# Editing a minibinder against a DUF86 domain-containing protein

The target, a DUF86 domain-containing protein: MRDLKIYFHDILDSINLIEKYISGKKEQDFIDDIQLQDSVIRRLEIIGEAVKHIPESIRNQNLSIPWRQIAGLRDMLIHEYFGIKMSRVWKILIENLSELKNTIICLIVEKNDEDRY

The starting binder, 94 residues long: SKEKKKMRKRVLRLLQHNPEIKEYGRKIFQAETKEEKIEIAIDMINALLKELGLEPLSEEEKKEAKERLQAAEPDMILKVIIKVVYEIIDKYFQ

The target site is mostly helical, including Ile15, Asn16, Glu19, Lys20 and a stretch from Leu93 to Asp113. The binder meets it mainly through helices 1, 2 and 5. All structures and outcomes here are computed, not measured in a laboratory.

Edits always refer to binder residues. Each design is made from and compared with the reference, the best design so far, which is initially the starting binder.

## Tyr86Ser

Does Tyr86Ser make a better or a worse predicted binder?

Result: A worse one. On helix 5, Tyr86 grazes target Val109, whereas serine makes no lasting contact. The ring's reach probably matters.

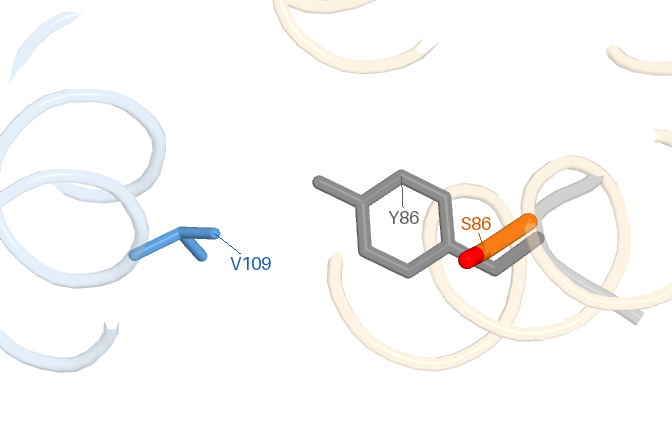
Tyr86Ser beside target Val109, with the old side chain gray, the new one orange and target residues blue. These views use one predicted model apiece and draw its polar contacts as dashes; the text follows the consensus of the predictions, so the two can differ.

## Leu12Gln and His17Asn

How does Leu12Gln with His17Asn compare with the reference on predicted binding?

Result: Far behind. On helix 1, Leu12 rests against target Cys106, Val109 and Glu110, while His17 brushes target Gln61 and Asn62. The variant cannot be placed reliably. Losing a hydrophobic contact is a plausible cause, but the edits are not separated.

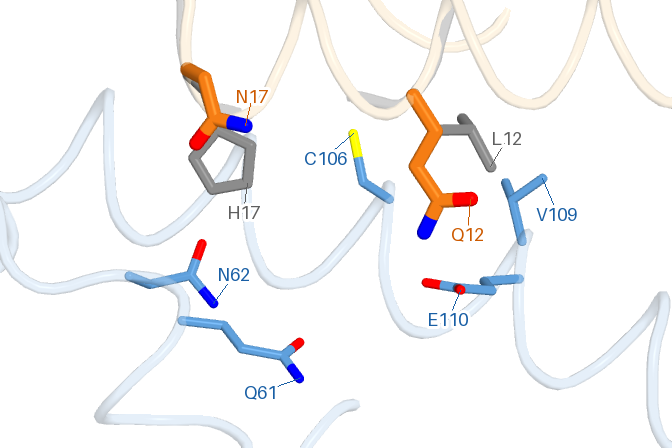
Leu12Gln and His17Asn overlaid on the reference pose, with target Gln61, Asn62, Cys106, Val109 and Glu110.

## Gln16Tyr

Does Gln16Tyr weaken or strengthen the predicted grip?

Result: It weakens it greatly. Gln16, on helix 1, lies against target Cys106. With tyrosine no dependable pose emerges, perhaps because a rigid ring cannot fit where a flexible chain does.

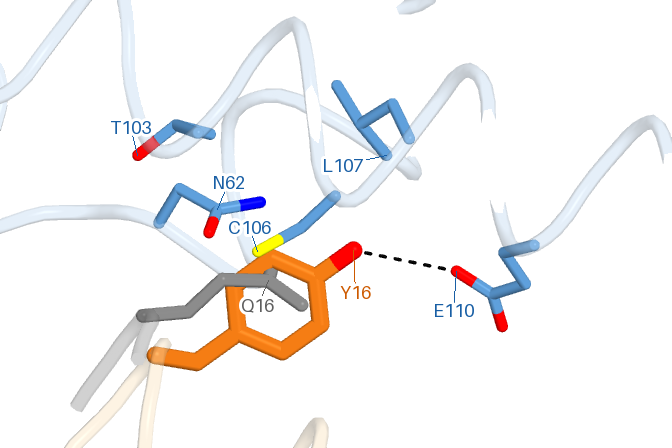
Gln16Tyr with target Thr103, Cys106 and Leu107.

## Phe29Asp

Does Phe29Asp leave predicted binding intact?

Result: No, it impairs it. Phe29, on helix 2, nestles among target Ile15, Glu19, Leu97 and Ser98. Aspartate trades this packing for a hydrogen bond to target Ser98 and a salt bridge to target Lys101, and brings negative charge near Glu19.

Binder His17 gains a hydrogen bond, but binder Gln30 loses its bond to the target Ile94 backbone, and binder Lys37 its salt bridge to Glu19. The new polar contacts apparently cannot replace the ring.

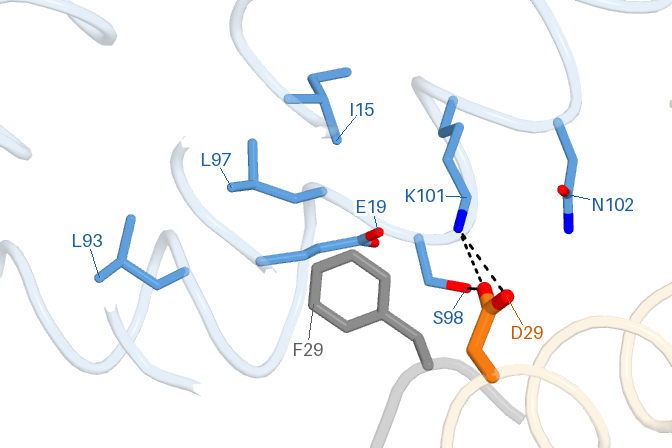
Phe29Asp with target Ile15, Glu19, Leu97, Ser98 and Lys101.

## Phe29Glu

Is Phe29Glu worth pursuing for binding?

Result: No, it is predicted to bind far worse. Glutamate also gives up the ring's packing, pairs with target Lys101 and sits near the like-charged target Glu19. It lacks aspartate's bond to target Ser98, and binder Asp75 leaves target Asn16, which may explain the larger drop.

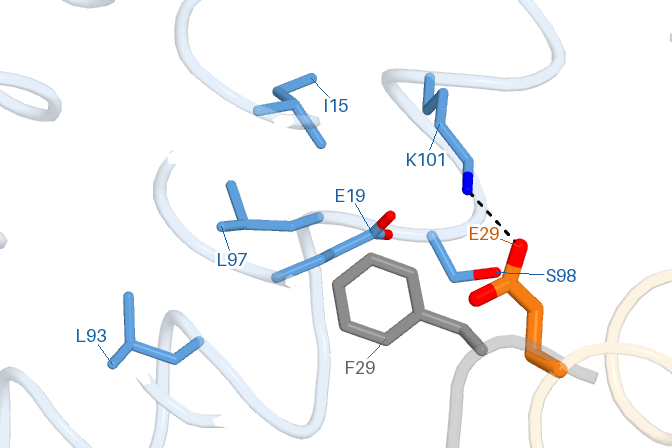
Phe29Glu with target Ile15, Glu19, Leu97 and Lys101.

## Lys22Pro and Leu78Arg

Do Lys22Pro and Leu78Arg improve predicted recognition of the target?

Result: No, recognition worsens sharply. Lys22, on helix 2, hydrogen-bonds to target Ser64 and forms a salt bridge with target Glu99. Leu78, on helix 5, leans on target Asn102 and Ile105. The variant has no trustworthy pose. Proline may distort its helix, and arginine may put charge on a nonpolar surface; either could be responsible.

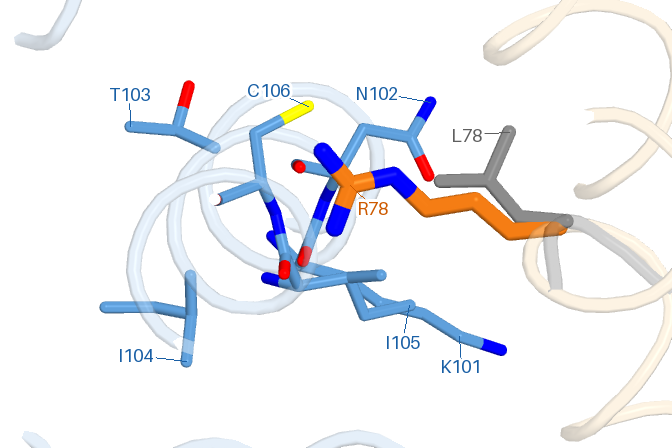
Leu78Arg overlaid on the reference pose, with target Asn102 and Ile105.

## Leu12Met

Is the binder expected to be better or worse with Leu12Met?

Result: Worse. Methionine keeps leucine's contacts with target Cys106, Val109 and Glu110, and binder Gln16 gains a hydrogen bond to Glu110. The contacts do not explain the decline, though leucine's branched shape may fit better.

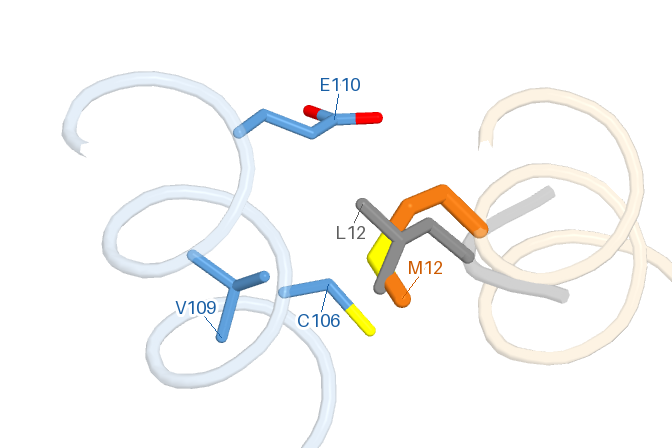
Leu12Met with target Cys106, Val109 and Glu110.

## Arg26Trp

Where does Arg26Trp stand against the reference on predicted binding?

Result: Far behind it. Binder Arg26, on helix 2, only skims target Glu95, Ser98 and Glu99, yet tryptophan leaves the binding mode uncertain. Its bulk may not suit this polar spot.

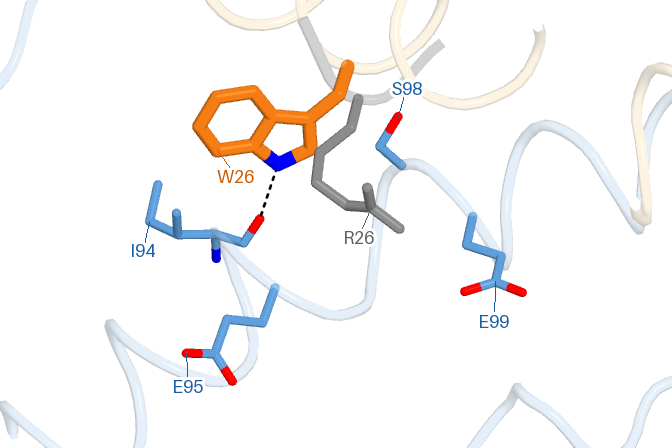
Arg26Trp with target Ile94, Glu95, Ser98 and Glu99.

## Phe29Trp

Does Phe29Trp loosen or tighten the modelled grip?

Result: It tightens it, and this design becomes the reference. Tryptophan keeps phenylalanine's packing with target Ile15, Glu19, Leu97 and Ser98, extends to target Lys101, and hydrogen-bonds to the backbone of target Leu93. A broader ring with an NH donor seems to outweigh the loss of binder Lys37's salt bridge to Glu19.

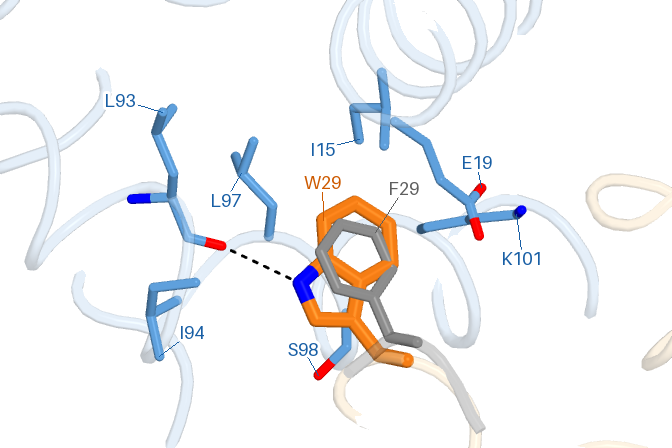
Phe29Trp with target Ile15, Glu19, Leu93, Leu97, Ser98 and Lys101.

## Lys9Tyr and Tyr86His

Do Lys9Tyr and Tyr86His preserve predicted binding?

Result: No, they impair it severely. Lys9, on helix 1, hardly reaches target Glu110. In the current reference, Tyr86 rests on target Val109 and hydrogen-bonds to target Asp113. The variant yields no credible pose. The shorter histidine may miss these partners, but the new ring at position 9 could also contribute.

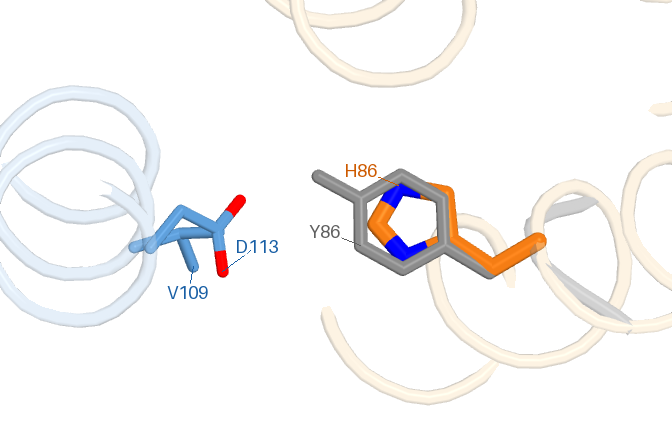
Tyr86His overlaid on the reference pose, with target Val109 and Asp113.

## Leu78Ala

Does Leu78Ala merit pursuing for binding?

Result: No, it is expected to bind far worse. Alanine removes most of the side chain that meets target Asn102 and Ile105, and the complex can no longer be modelled with confidence. This lone edit suggests that leucine's hydrophobic bulk anchors helix 5.

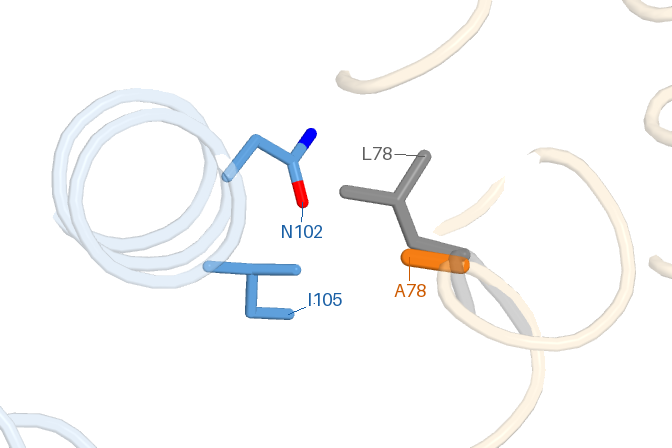
Leu78Ala overlaid on the reference pose, with target Asn102 and Ile105.

## Arg26Asn

Does Arg26Asn confer better predicted recognition?

Result: No, recognition is about the same, and the reference stays. Arginine now brushes only target Ser98. Asparagine lightly touches both Ser98 and target Ile94, and the binder Gly25 backbone gains a hydrogen bond to Ser98. Arginine's charge seems dispensable, which points to bulk as tryptophan's problem here.

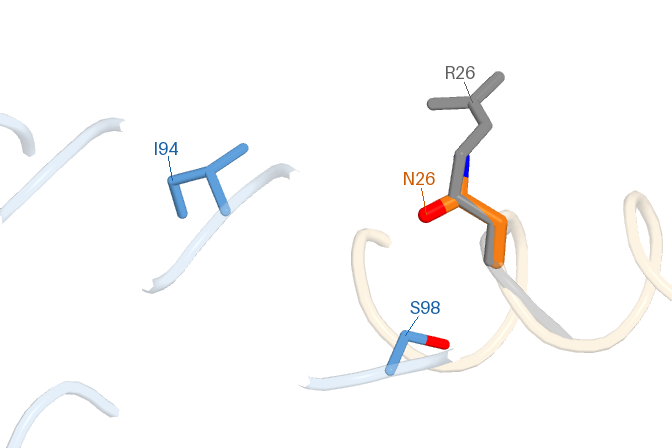
Arg26Asn with target Ile94 and Ser98.

## Leu12Arg

Does Leu12Arg yield a better or a worse binder in the prediction?

Result: A far worse one. Leucine's fit against target Cys106, Val109 and Glu110 gives way to an unreliable pose. Although target Glu110 and Asp113 offer opposite charges, this patch appears to need compact nonpolar packing.

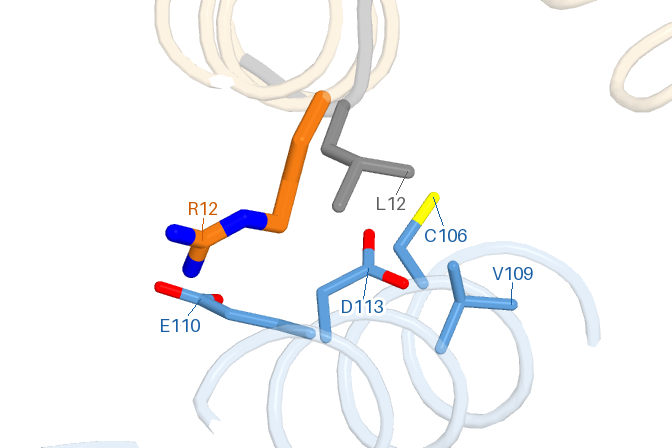
Leu12Arg overlaid on the reference pose, with target Cys106, Val109, Glu110 and Asp113.

## Trp29Tyr and Asp75Tyr

How does Trp29Tyr with Asp75Tyr measure up to the reference on computed binding?

Result: It falls far behind. Tyr29 keeps the bond to the target Leu93 backbone and the packing with target Glu19 and Ser98, but loses target Ile15, Leu97 and Lys101. On helix 5, Tyr75 touches target Asn16 as aspartate does. Reduced packing at position 29 is a likely cause, though neither edit is tested alone.

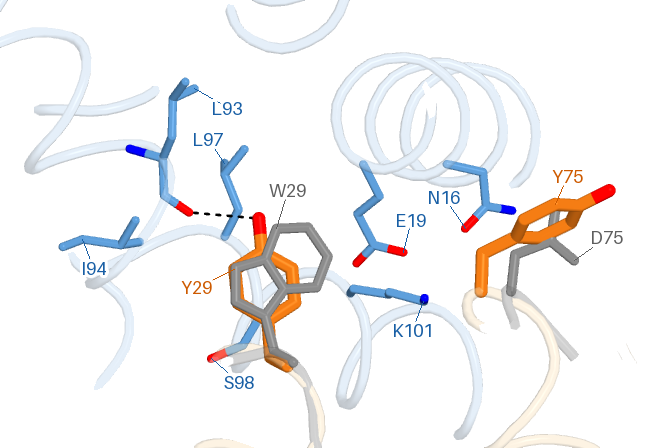
Trp29Tyr and Asp75Tyr with target Asn16, Glu19, Leu93, Leu97 and Ser98.

## Gln16Met

Is Gln16Met expected to weaken or strengthen the grip?

Result: It strengthens it, and this design becomes the reference. Glutamine lies against target Cys106 alone, while methionine also reaches target Thr103 and Leu107. A flexible nonpolar chain probably settles into this surface better than a polar amide or a stiff tyrosine ring.

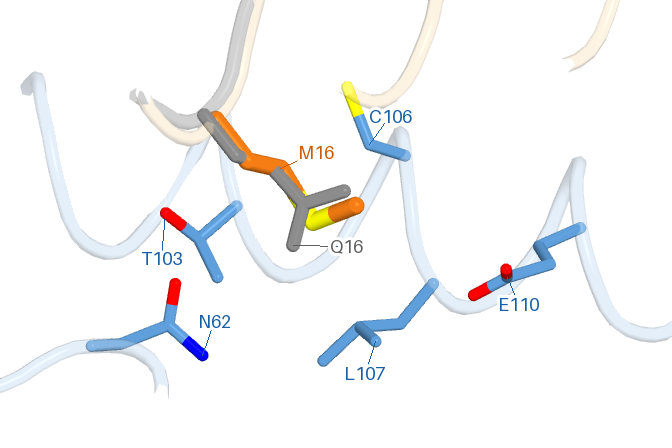
Gln16Met with target Thr103, Cys106 and Leu107.

## Lys27Arg and Asp75Val

Does modelled binding hold up under Lys27Arg and Asp75Val?

Result: Yes, it improves, and both edits enter the reference. Position 27, on helix 2, has no persistent target contact before or after. Val75 extends aspartate's contact with target Asn16 to target Glu19 and Lys20, and its backbone hydrogen-bonds to target Lys101. Binder Glu73 gains a salt bridge to Lys20.

Removing an acid near Glu19 may let helix 5 sit closer, but the gain can be credited only to the pair.

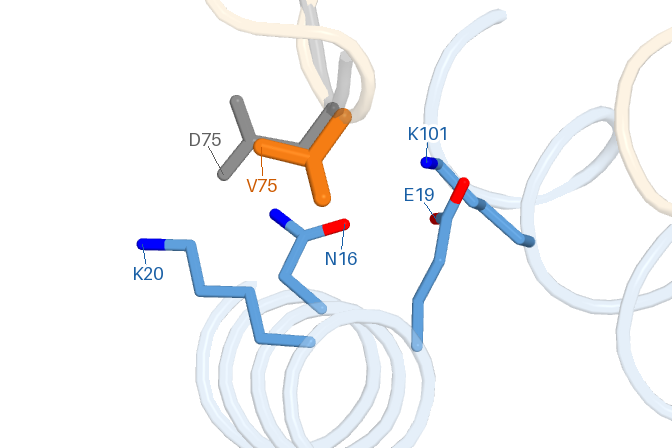
Asp75Val with target Asn16, Glu19, Lys20 and Lys101.

## Lys9Gln

Is Lys9Gln worth taking further?

Result: Not for binding, which is predicted to be essentially unchanged, so the reference stays. Glutamine drops lysine's faint contact with target Glu110, suggesting that it contributes little.

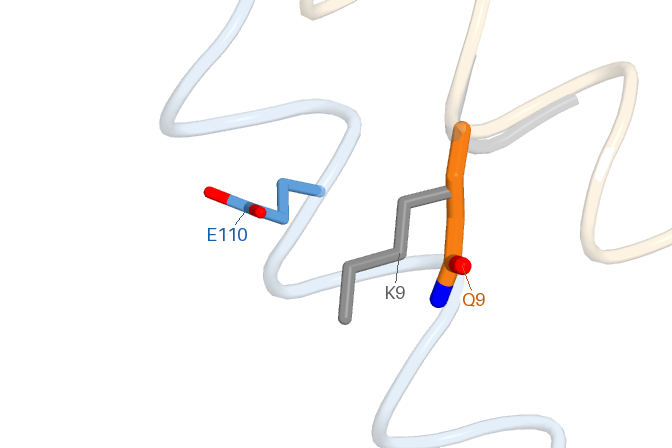
Lys9Gln with target Glu110.

## Glu32Asp

Does Glu32Asp enhance computed recognition of the target?

Result: No, it remains comparable, and the reference stays. Glu32, in a binder loop, forms a salt bridge with target Lys26 that the shorter aspartate does not maintain. This pairing appears expendable, perhaps because water competes for both charges.

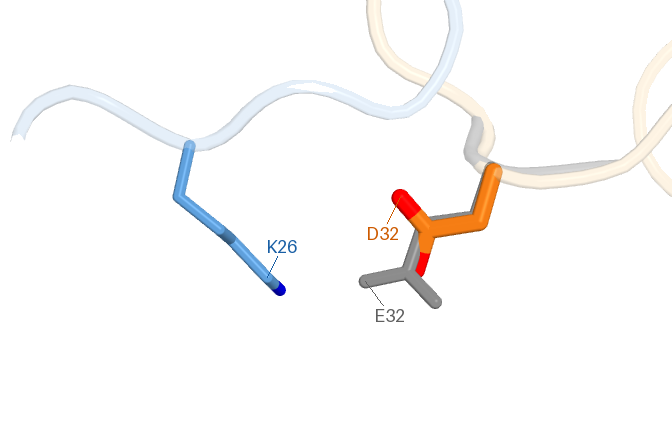
Glu32Asp with target Lys26.

## The best design

The best design carries Gln16Met, Lys27Arg, Phe29Trp and Asp75Val. It is predicted to bind far better than the starting binder, with a confidently modelled interface.

Its sequence: SKEKKKMRKRVLRLLMHNPEIKEYGRRIWQAETKEEKIEIAIDMINALLKELGLEPLSEEEKKEAKERLQAAEPVMILKVIIKVVYEIIDKYFQ

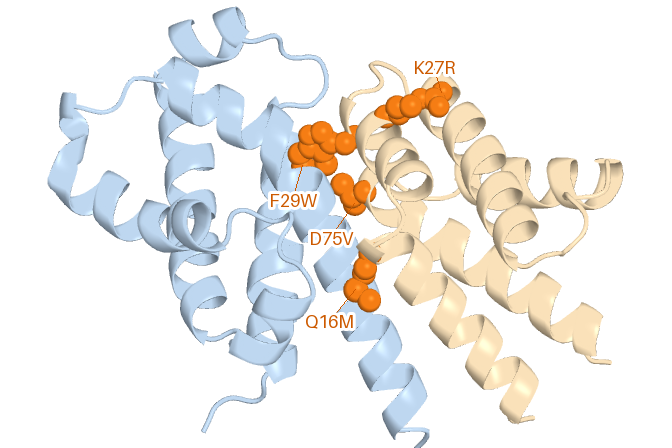
The whole final complex, with the target pale blue, the binder pale orange and side chains that differ from the start as orange spheres.

## What this target wants from a binder

The predictions favor well-fitted hydrophobic side chains. On helix 1, they favor leucine at binder position 12, against target Cys106 and Val109, and methionine at 16, across target Thr103, Cys106 and Leu107. On helix 2, they favor tryptophan at 29, which covers target Ile15 and Leu97 and bonds to the target Leu93 backbone.

On helix 5, they favor leucine at 78, against target Ile105, and tyrosine at 86, reaching target Val109 and Asp113. Valine at 75 looks suitable, though it is tested only alongside Arg27. Binder Lys22 supplies polar contacts whose separate value is untested.

The predictions disfavor acids at binder position 29, arginine or even methionine at 12, tyrosine at 16, tryptophan at 26, and small side chains at 78 or 86. Modest polar swaps at 9, 26 and 32 are tolerated without predicted gain, so the fit of the packing seems to matter more than charge pairs at the edge.